Biochemist: What surface does this minibinder cover on the zonadhesin-like protein of Petromyzon marinus?

The target, possibly a single domain of that protein, is: MGWEQWNGPTNTENTGPDDDFSRPGFGNYLLLDSEYNNPGTALLLESPALRSSGCLVLSFHYFLYGSAETMAINVYINKAVNGQPVWTVQGNQGEQWILARVMFPESGNVQFAIEGVRGETPESDIAVDSVCISVCEPSGKYEVVVVAVFI

The starting binder is: MEEYIKKLIKAIEKFLESSDPKELKGVPQLNIESDDPKIREIEELGADINGLGNMIIMSDEQKKAFLREFKERLEKLLQ

Predicted structure:
Amino acid sequence: MGWEQWNGPTNTENTGPDDDFSRPGFGNYLLLDSEYNNPGTALLLESPALRSSGCLVLSFHYFLYGSAETMAINVYINKAVNGQPVWTVQGNQGEQWILARVMFPESGNVQFAIEGVRGETPESDIAVDSVCISVCEPSGKYEVVVVAVFI
Amino acid sequence: MEEYIKKLIKAIEKFLESSDPKELKGVPQLNIESDDPKIREIEELGADINGLGNMIIMSDEQKKAFLREFKERLEKLLQ
């Protein structure tokens, strides 16, 4: 299967969110549904190819809640030459939406990818919402330019 | 909000001393919905700090360089 556009509670108890982050009751989020994906299945969300003039940040909200220890979210930049993610979280992160920000503080071509990995048990629903790439300035100026929006 | 900022500063200081990424991941996010640019900056800094704790490729020295800048910004926000 693949990432599913979903709203409201997930089908599996004790995992997944009850609603989306951005517009509870009205919006959708992307779901890796543990019921429809085998353990260890990895699903990718890929950005367009982008050009950084010095700093881009991938931001998204994620919900990683359940008893599976091997469920994970990984982020890759340029599908990593070595096959290694640049950012990772694994296992239960609590019954909450969490904001992730993953910086690419360099110039050049970049493609971000978010990978959800279904854990070893059914309590491993993974949800993402509000996926956005914007210009950043680590030295203190906020970014006002959104480069891409996935959801 | 002031207490959250102080927790973030403390987490940075601990990482600067220990290089232990767990220090950057222990401060729960507030998830406050607000259009206030100050609140948005604080929440983004909190997420950036947590994000550096989850970064695999970036060296400790590179992380510390960003974190010193983030600490300076947080200290100004306490003013």

Structural biologist: It covers several strands and their neighboring loops. Binder helix 3 lies across target L99, R101 and W87, the following loop pairs with the backbone of target V86, and helix 4 reaches target M103, P105 and P138. All the structures and binding effects here, however plausible, are computed rather than measured.

Biochemist: What does the first step, E43R+N54R+E69K, do?

Structural biologist: Predicted affinity increases, making this the working design. Binder E43 only grazed target L99, whereas R43 hydrogen-bonds to target H61. R54 still lies against target W87 and V89 but loses a backbone bond to T88, and position 69 moves from target S139 to P138. All three mutations make the binder more positive, and none can be credited alone.

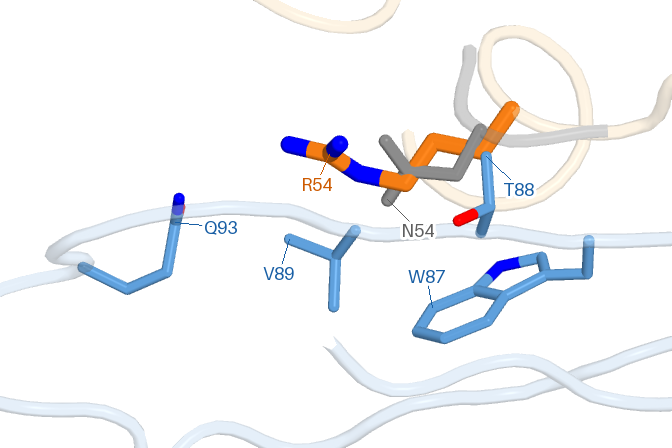
Binder N54R beside target W87, T88 and V89, with the old side chain gray, the new one orange and target residues blue. The close-ups each come from a single predicted structure, whose polar contacts are dashed; the text follows the consensus of the predictions, so the two can differ.

Biochemist: And adding R54Q+F66Y+F70A to that?

Structural biologist: It is predicted to bind far worse, so it is dropped. The binder shifts, with Q54 giving up target V89 and Y66 leaving target P105 and P138 for S139 and G140. Alanine loses the light contact F70 had with the target. Removing that ring may also disturb how helix 4 is seated.

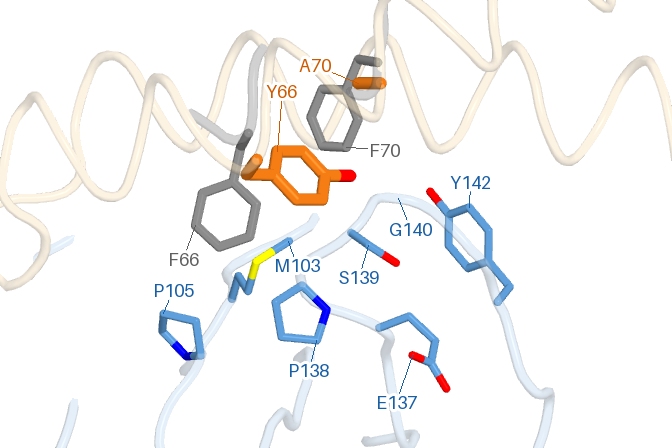
Binder F66Y+F70A near target M103, P105 and P138.

Biochemist: How about E44K+D48Q+I56H?

Structural biologist: That is computed to be strongly unfavorable, with no reliable placement of the binder. In the working design, E44 and D48 both meet target R101, D48 through a salt bridge, while I56 sits against target P85, V86 and T88. Reversing one charge and removing the other beside an arginine is a likely cause, though the histidine may contribute.

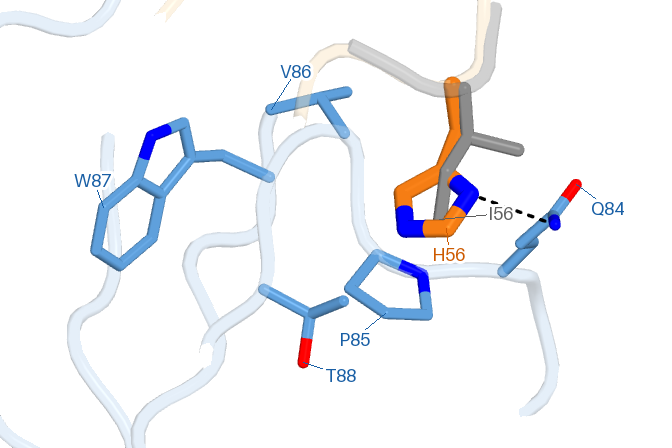
Binder I56H beside target P85, V86 and T88.

Biochemist: What comes of E33K+I56N+M58Y?

Structural biologist: Predicted affinity is higher, and all three loop mutations carry forward. E33 hardly reached target F21, but K33 rests on it and bonds to the backbone of target F21 and S22. N56 keeps the pairing with target V86 and adds a bond to the P85 backbone. Y58 covers target P105, as methionine did, and also bonds to the M103 backbone. These added hydrogen bonds plausibly share the credit.

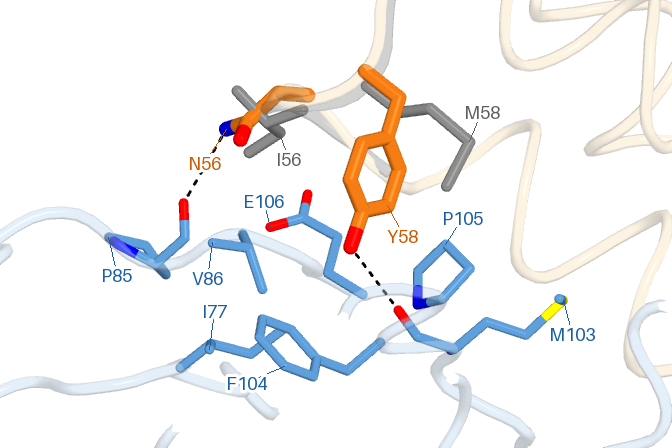
Binder I56N+M58Y with target P85, V86, M103 and P105.

Biochemist: Where does A47V+R54Q+Y58L lead?

Structural biologist: To much lower predicted affinity and no dependable bound arrangement. Binder A47 fits against target L99 and R101, where a branched valine may be too large. Leucine cannot make the tyrosine side chain's hydrogen bond, and glutamine shortens the side chain lying over target W87 and V89. The working design stays.

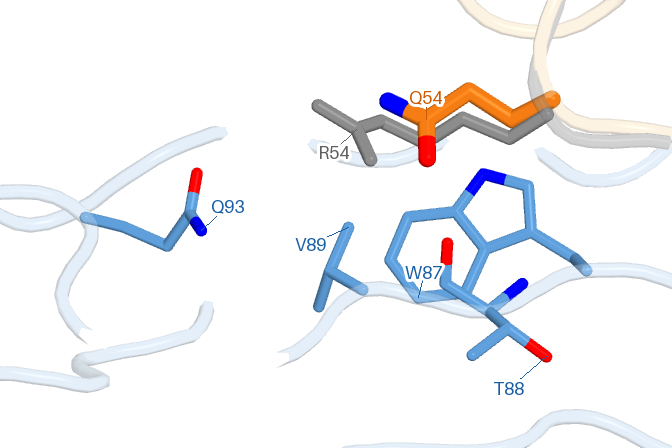
Binder R54Q near target W87, T88 and V89.

Biochemist: What about R43N+L45I+R54K?

Structural biologist: Predicted affinity decreases, so these are left behind. N43 scarcely reaches target L99, which arginine rested on. K54 keeps target W87 but loses V89 and the bond to T88, and binder Q29 loosens its hold around target W97. Position 45 has no lasting target contact either way. Keeping a positive charge at 54 does not preserve its contacts.

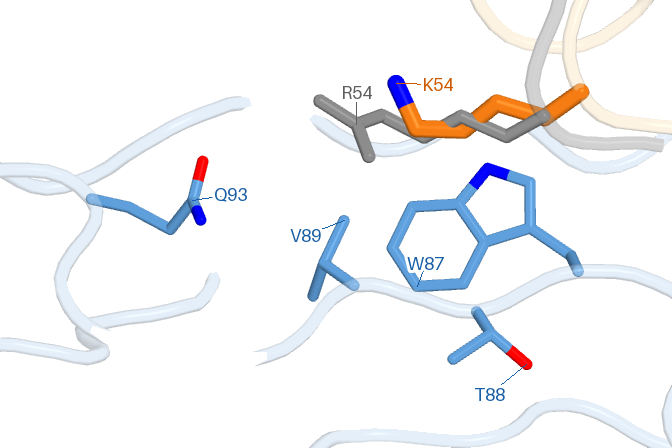
Binder R54K with target W87, T88 and V89.

Biochemist: How does E44G+F66E fare?

Structural biologist: Predicted affinity is about the same, and the working design stands. Glycine gives up the salt bridge from E44 to target R101. E66 keeps the phenylalanine's contact with target P105 and adds M103, which binder F70 now meets too. The bridge from 44 may be dispensable, or gains along helix 4 may offset its loss.

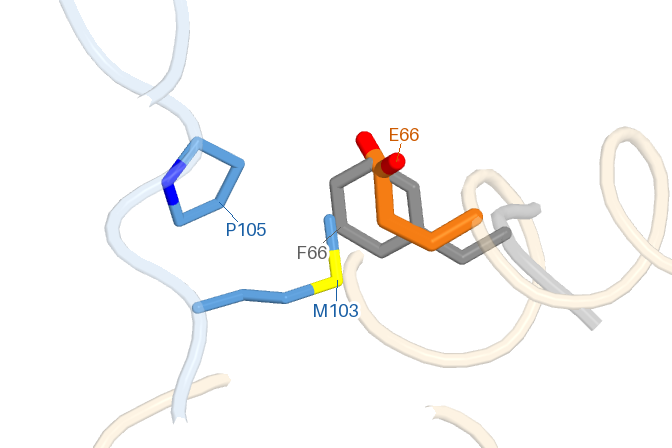
Binder F66E beside target M103 and P105.

Biochemist: And D48N+R54Q+Y58D?

Structural biologist: This variant is predicted to bind much worse and cannot be placed with confidence. D48N removes a charge that pairs with target R101, and Y58D replaces the ring over target P105 with a short acid. Either could be costly. R54Q has repeatedly accompanied large losses, but never appears alone, so its share is unclear.

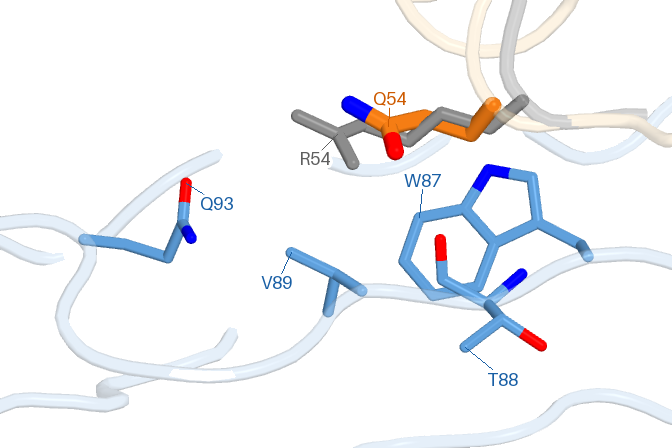
Binder R54Q, overlaid on the earlier design's pose, near target W87, T88 and V89.

Biochemist: What happens with R43I+I57L+F66H?

Structural biologist: Predicted affinity hardly moves, and nothing carries forward. I43 largely withdraws from target L99, L57 touches target V86 as isoleucine did, and H66 adds target M103 to P105. Binder Q29 loses its bonds to target Q96 and W97. These positions seem tolerant, although opposing effects could cancel.

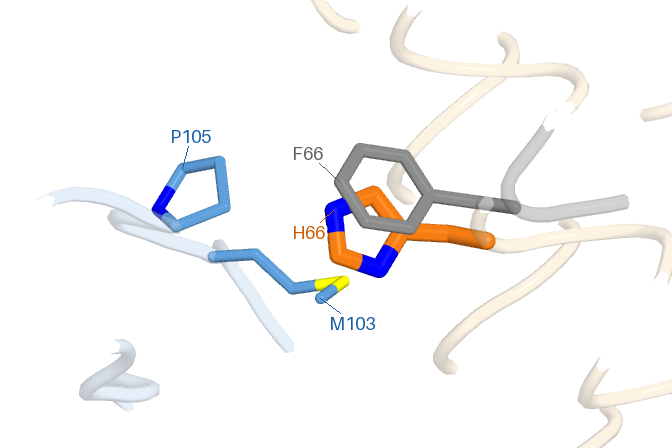
Binder F66H near target M103 and P105.

Biochemist: What is the effect of E44R+A47I?

Structural biologist: Predicted affinity decreases sharply, and no convincing complex emerges. Arginine puts a like charge beside target R101, where glutamate formed a salt bridge, while isoleucine adds bulk where alanine meets target L99 and R101. Since glycine at 44 was tolerated, repulsion or crowding seems likelier than simple loss of the bridge.

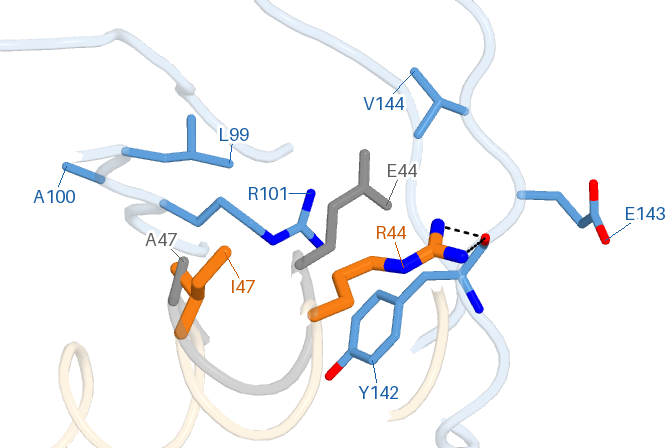
Binder E44R+A47I beside target L99 and R101.

Biochemist: How does R54I+F66L turn out?

Structural biologist: It is computed to be favorable and becomes the working design. I54 keeps target W87 while giving up the arginine's contacts with T88 and V89. Where F66 met only target P105, L66 also reaches M103 and P138. Binder K69 and F70 settle against P138 as well, and F70 against M103. Leucine may let helix 4 fit this nonpolar patch more closely, and isoleucine may suit the tryptophan, but their effects aren't separated.

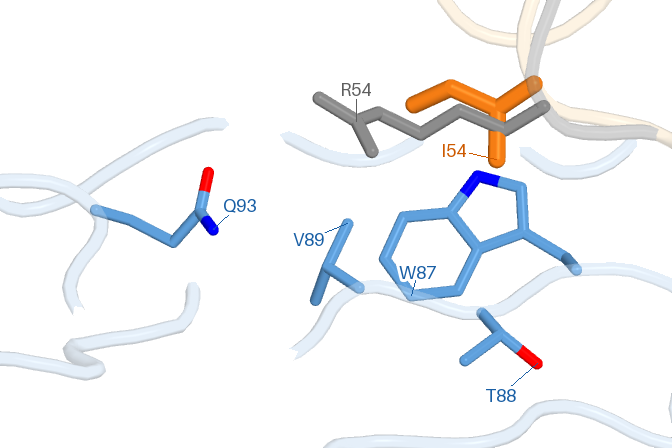
Binder R54I with target W87, T88 and V89.

Biochemist: From there, what does E41D+D48E+Y58H do?

Structural biologist: Predicted affinity is lower, so it is set aside. E48 retains the salt bridge to target R101, H58 reproduces the tyrosine's contacts with target M103 and P105, and position 41 stays off the target. Those contacts hardly explain the result, though elsewhere binder Q29 loses hydrogen bonds and L66 leaves target M103.

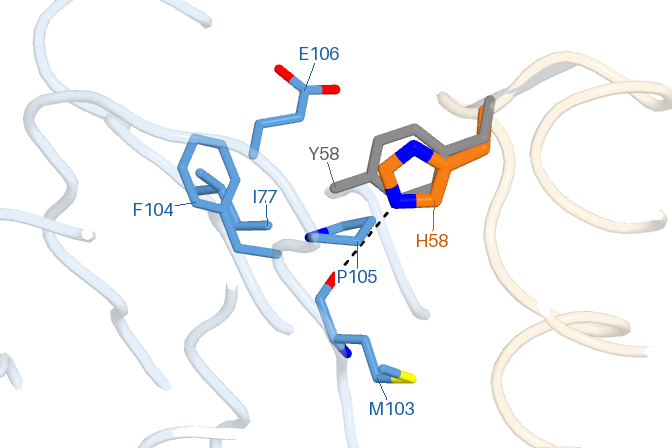
Binder Y58H near target M103, F104 and P105.

Biochemist: And the step D35E+E41K+F70P?

Structural biologist: It is computed to be roughly neutral and isn't kept. Binder positions 35 and 41 make no sustained target contact before or after. Proline loses the ring's contacts with target M103 and P138 and would ordinarily strain a helix, so the tolerance is surprising. It suggests F70 is not essential in this design.

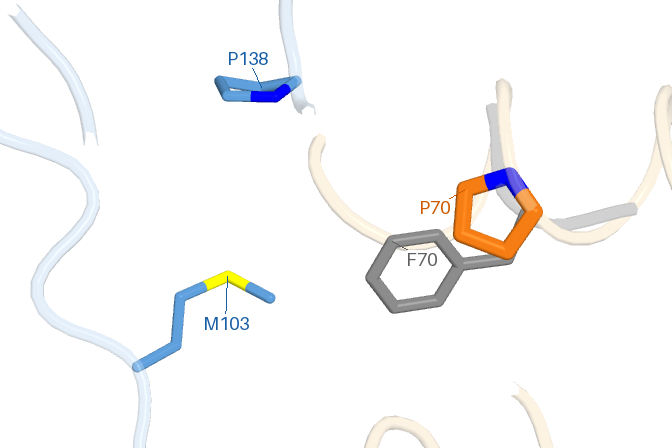
Binder F70P beside target M103 and P138.

Biochemist: What about D48E+L66F+K69E?

Structural biologist: The binder is predicted to bind far worse. E48 still pairs with target R101 and even bonds to Y142. However, F66 loses target P138, as does binder F70, and E69 loses target S139. Restoring the starting residues at 66 and 69 may undo the fit of helix 4, and the longer acid at 48 may nudge the binder out of position.

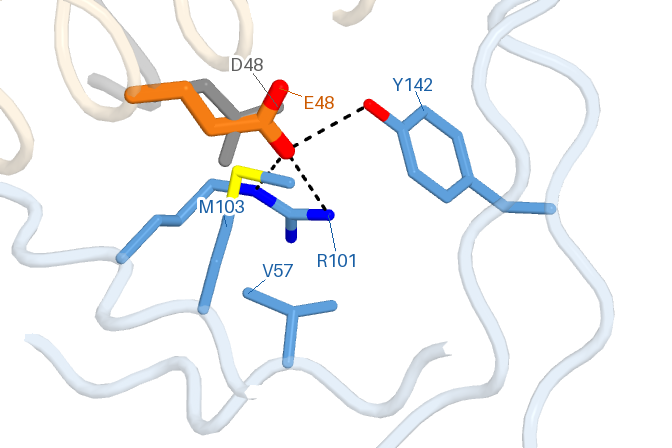
Binder D48E with target R101, M103 and Y142.

Biochemist: How does A47F+Q62S compare with the working design?

Structural biologist: Its predicted affinity is much lower. F47 touches target L99 and R101 as alanine did, but binder Q29 loses its bonds to target Q96, W97 and L99. Serine at 62 removes only a glancing contact with target E106. I suspect the ring wedges the surfaces apart, which would fit the valine and isoleucine variants at 47.

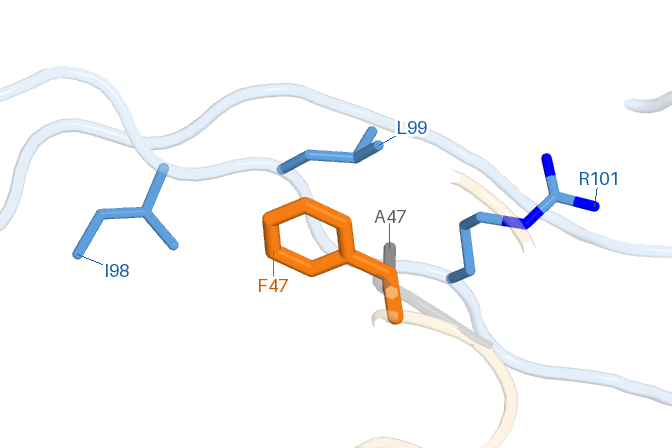
Binder A47F near target I98, L99 and R101.

Biochemist: What follows from G51E+K69N?

Structural biologist: That pair is computed to be highly unfavorable, leaving the binder without a trustworthy position. Binder G51 lies just within reach of target W87 and R101, so there may be no room for glutamate, despite the nearby positive charge. Asparagine also shortens the side chain that rested on target P138 and S139.

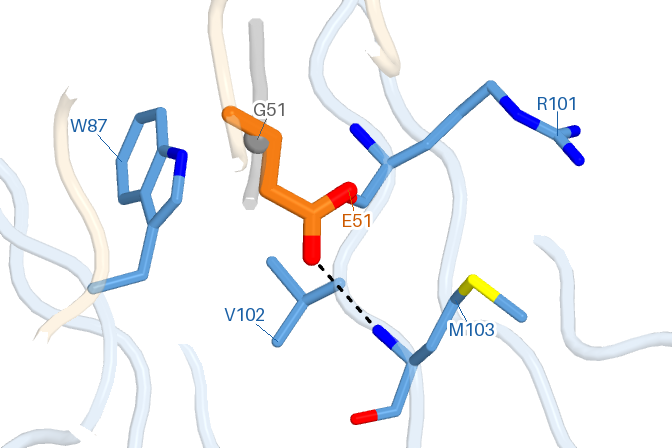
Binder G51E beside target W87, R101 and M103.

Biochemist: And I57V+R73Q?

Structural biologist: Predicted affinity is essentially unchanged, so the working design remains. V57 preserves the contact with target V86. R73 bonded to the backbone of target E137 and P138 and lay against S139 and G140, whereas Q73 simply touches P138. Those bonds may be worth little, perhaps because water competes for them.

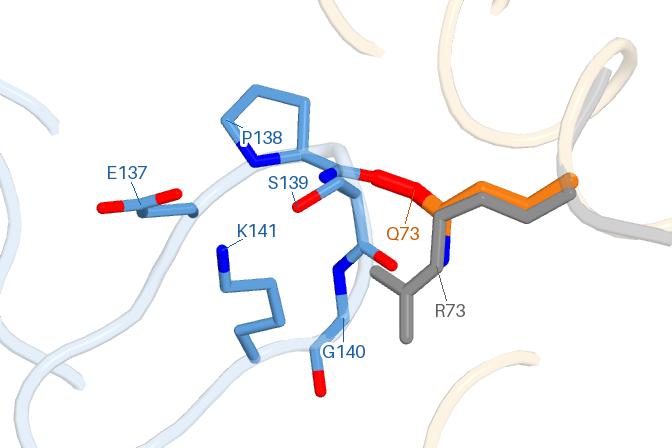
Binder R73Q near target E137, P138, S139 and G140.

Biochemist: Which design is best overall?

Structural biologist: The one carrying E33K+E43R+N54I+I56N+M58Y+F66L+E69K. It is predicted to bind far better than the start, with a confidently modelled interface.

Its sequence is: MEEYIKKLIKAIEKFLESSDPKELKGVPQLNIKSDDPKIREIRELGADINGLGIMNIYSDEQKKALLRKFKERLEKLLQ

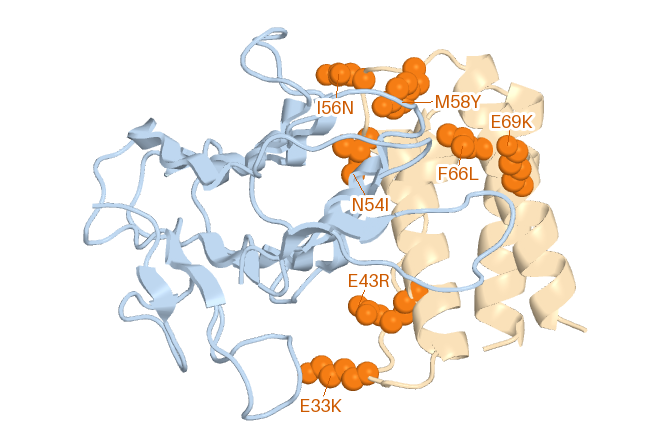
The whole final complex, with the target pale blue, the binder pale orange and side chains that differ from the start as orange spheres.

Biochemist: So what does this target want from a binder?

Structural biologist: The predictions favor a close fit of helix 3 around target R101, with aspartate at binder 48 for the salt bridge and small residues at 47 and 51. E44 adds another bridge but seems less necessary. They also favor nonpolar I54 and M55 on target W87, and L66 on target M103, P105 and P138, with K69 alongside. In the binder's loops, K33, N56 and Y58 are favored as a set, the latter two hydrogen-bonding to the target's backbone, as Q29 does. Binder positions 43, 57, 70 and 73 appear more forgiving.

Because the mutations came in groups, each preference is an inference. With that caution, the predictions argue against bulk at binder 47 or 51, positive charge at 44, neutralizing or lengthening D48, glutamine at 54, and replacing Y58.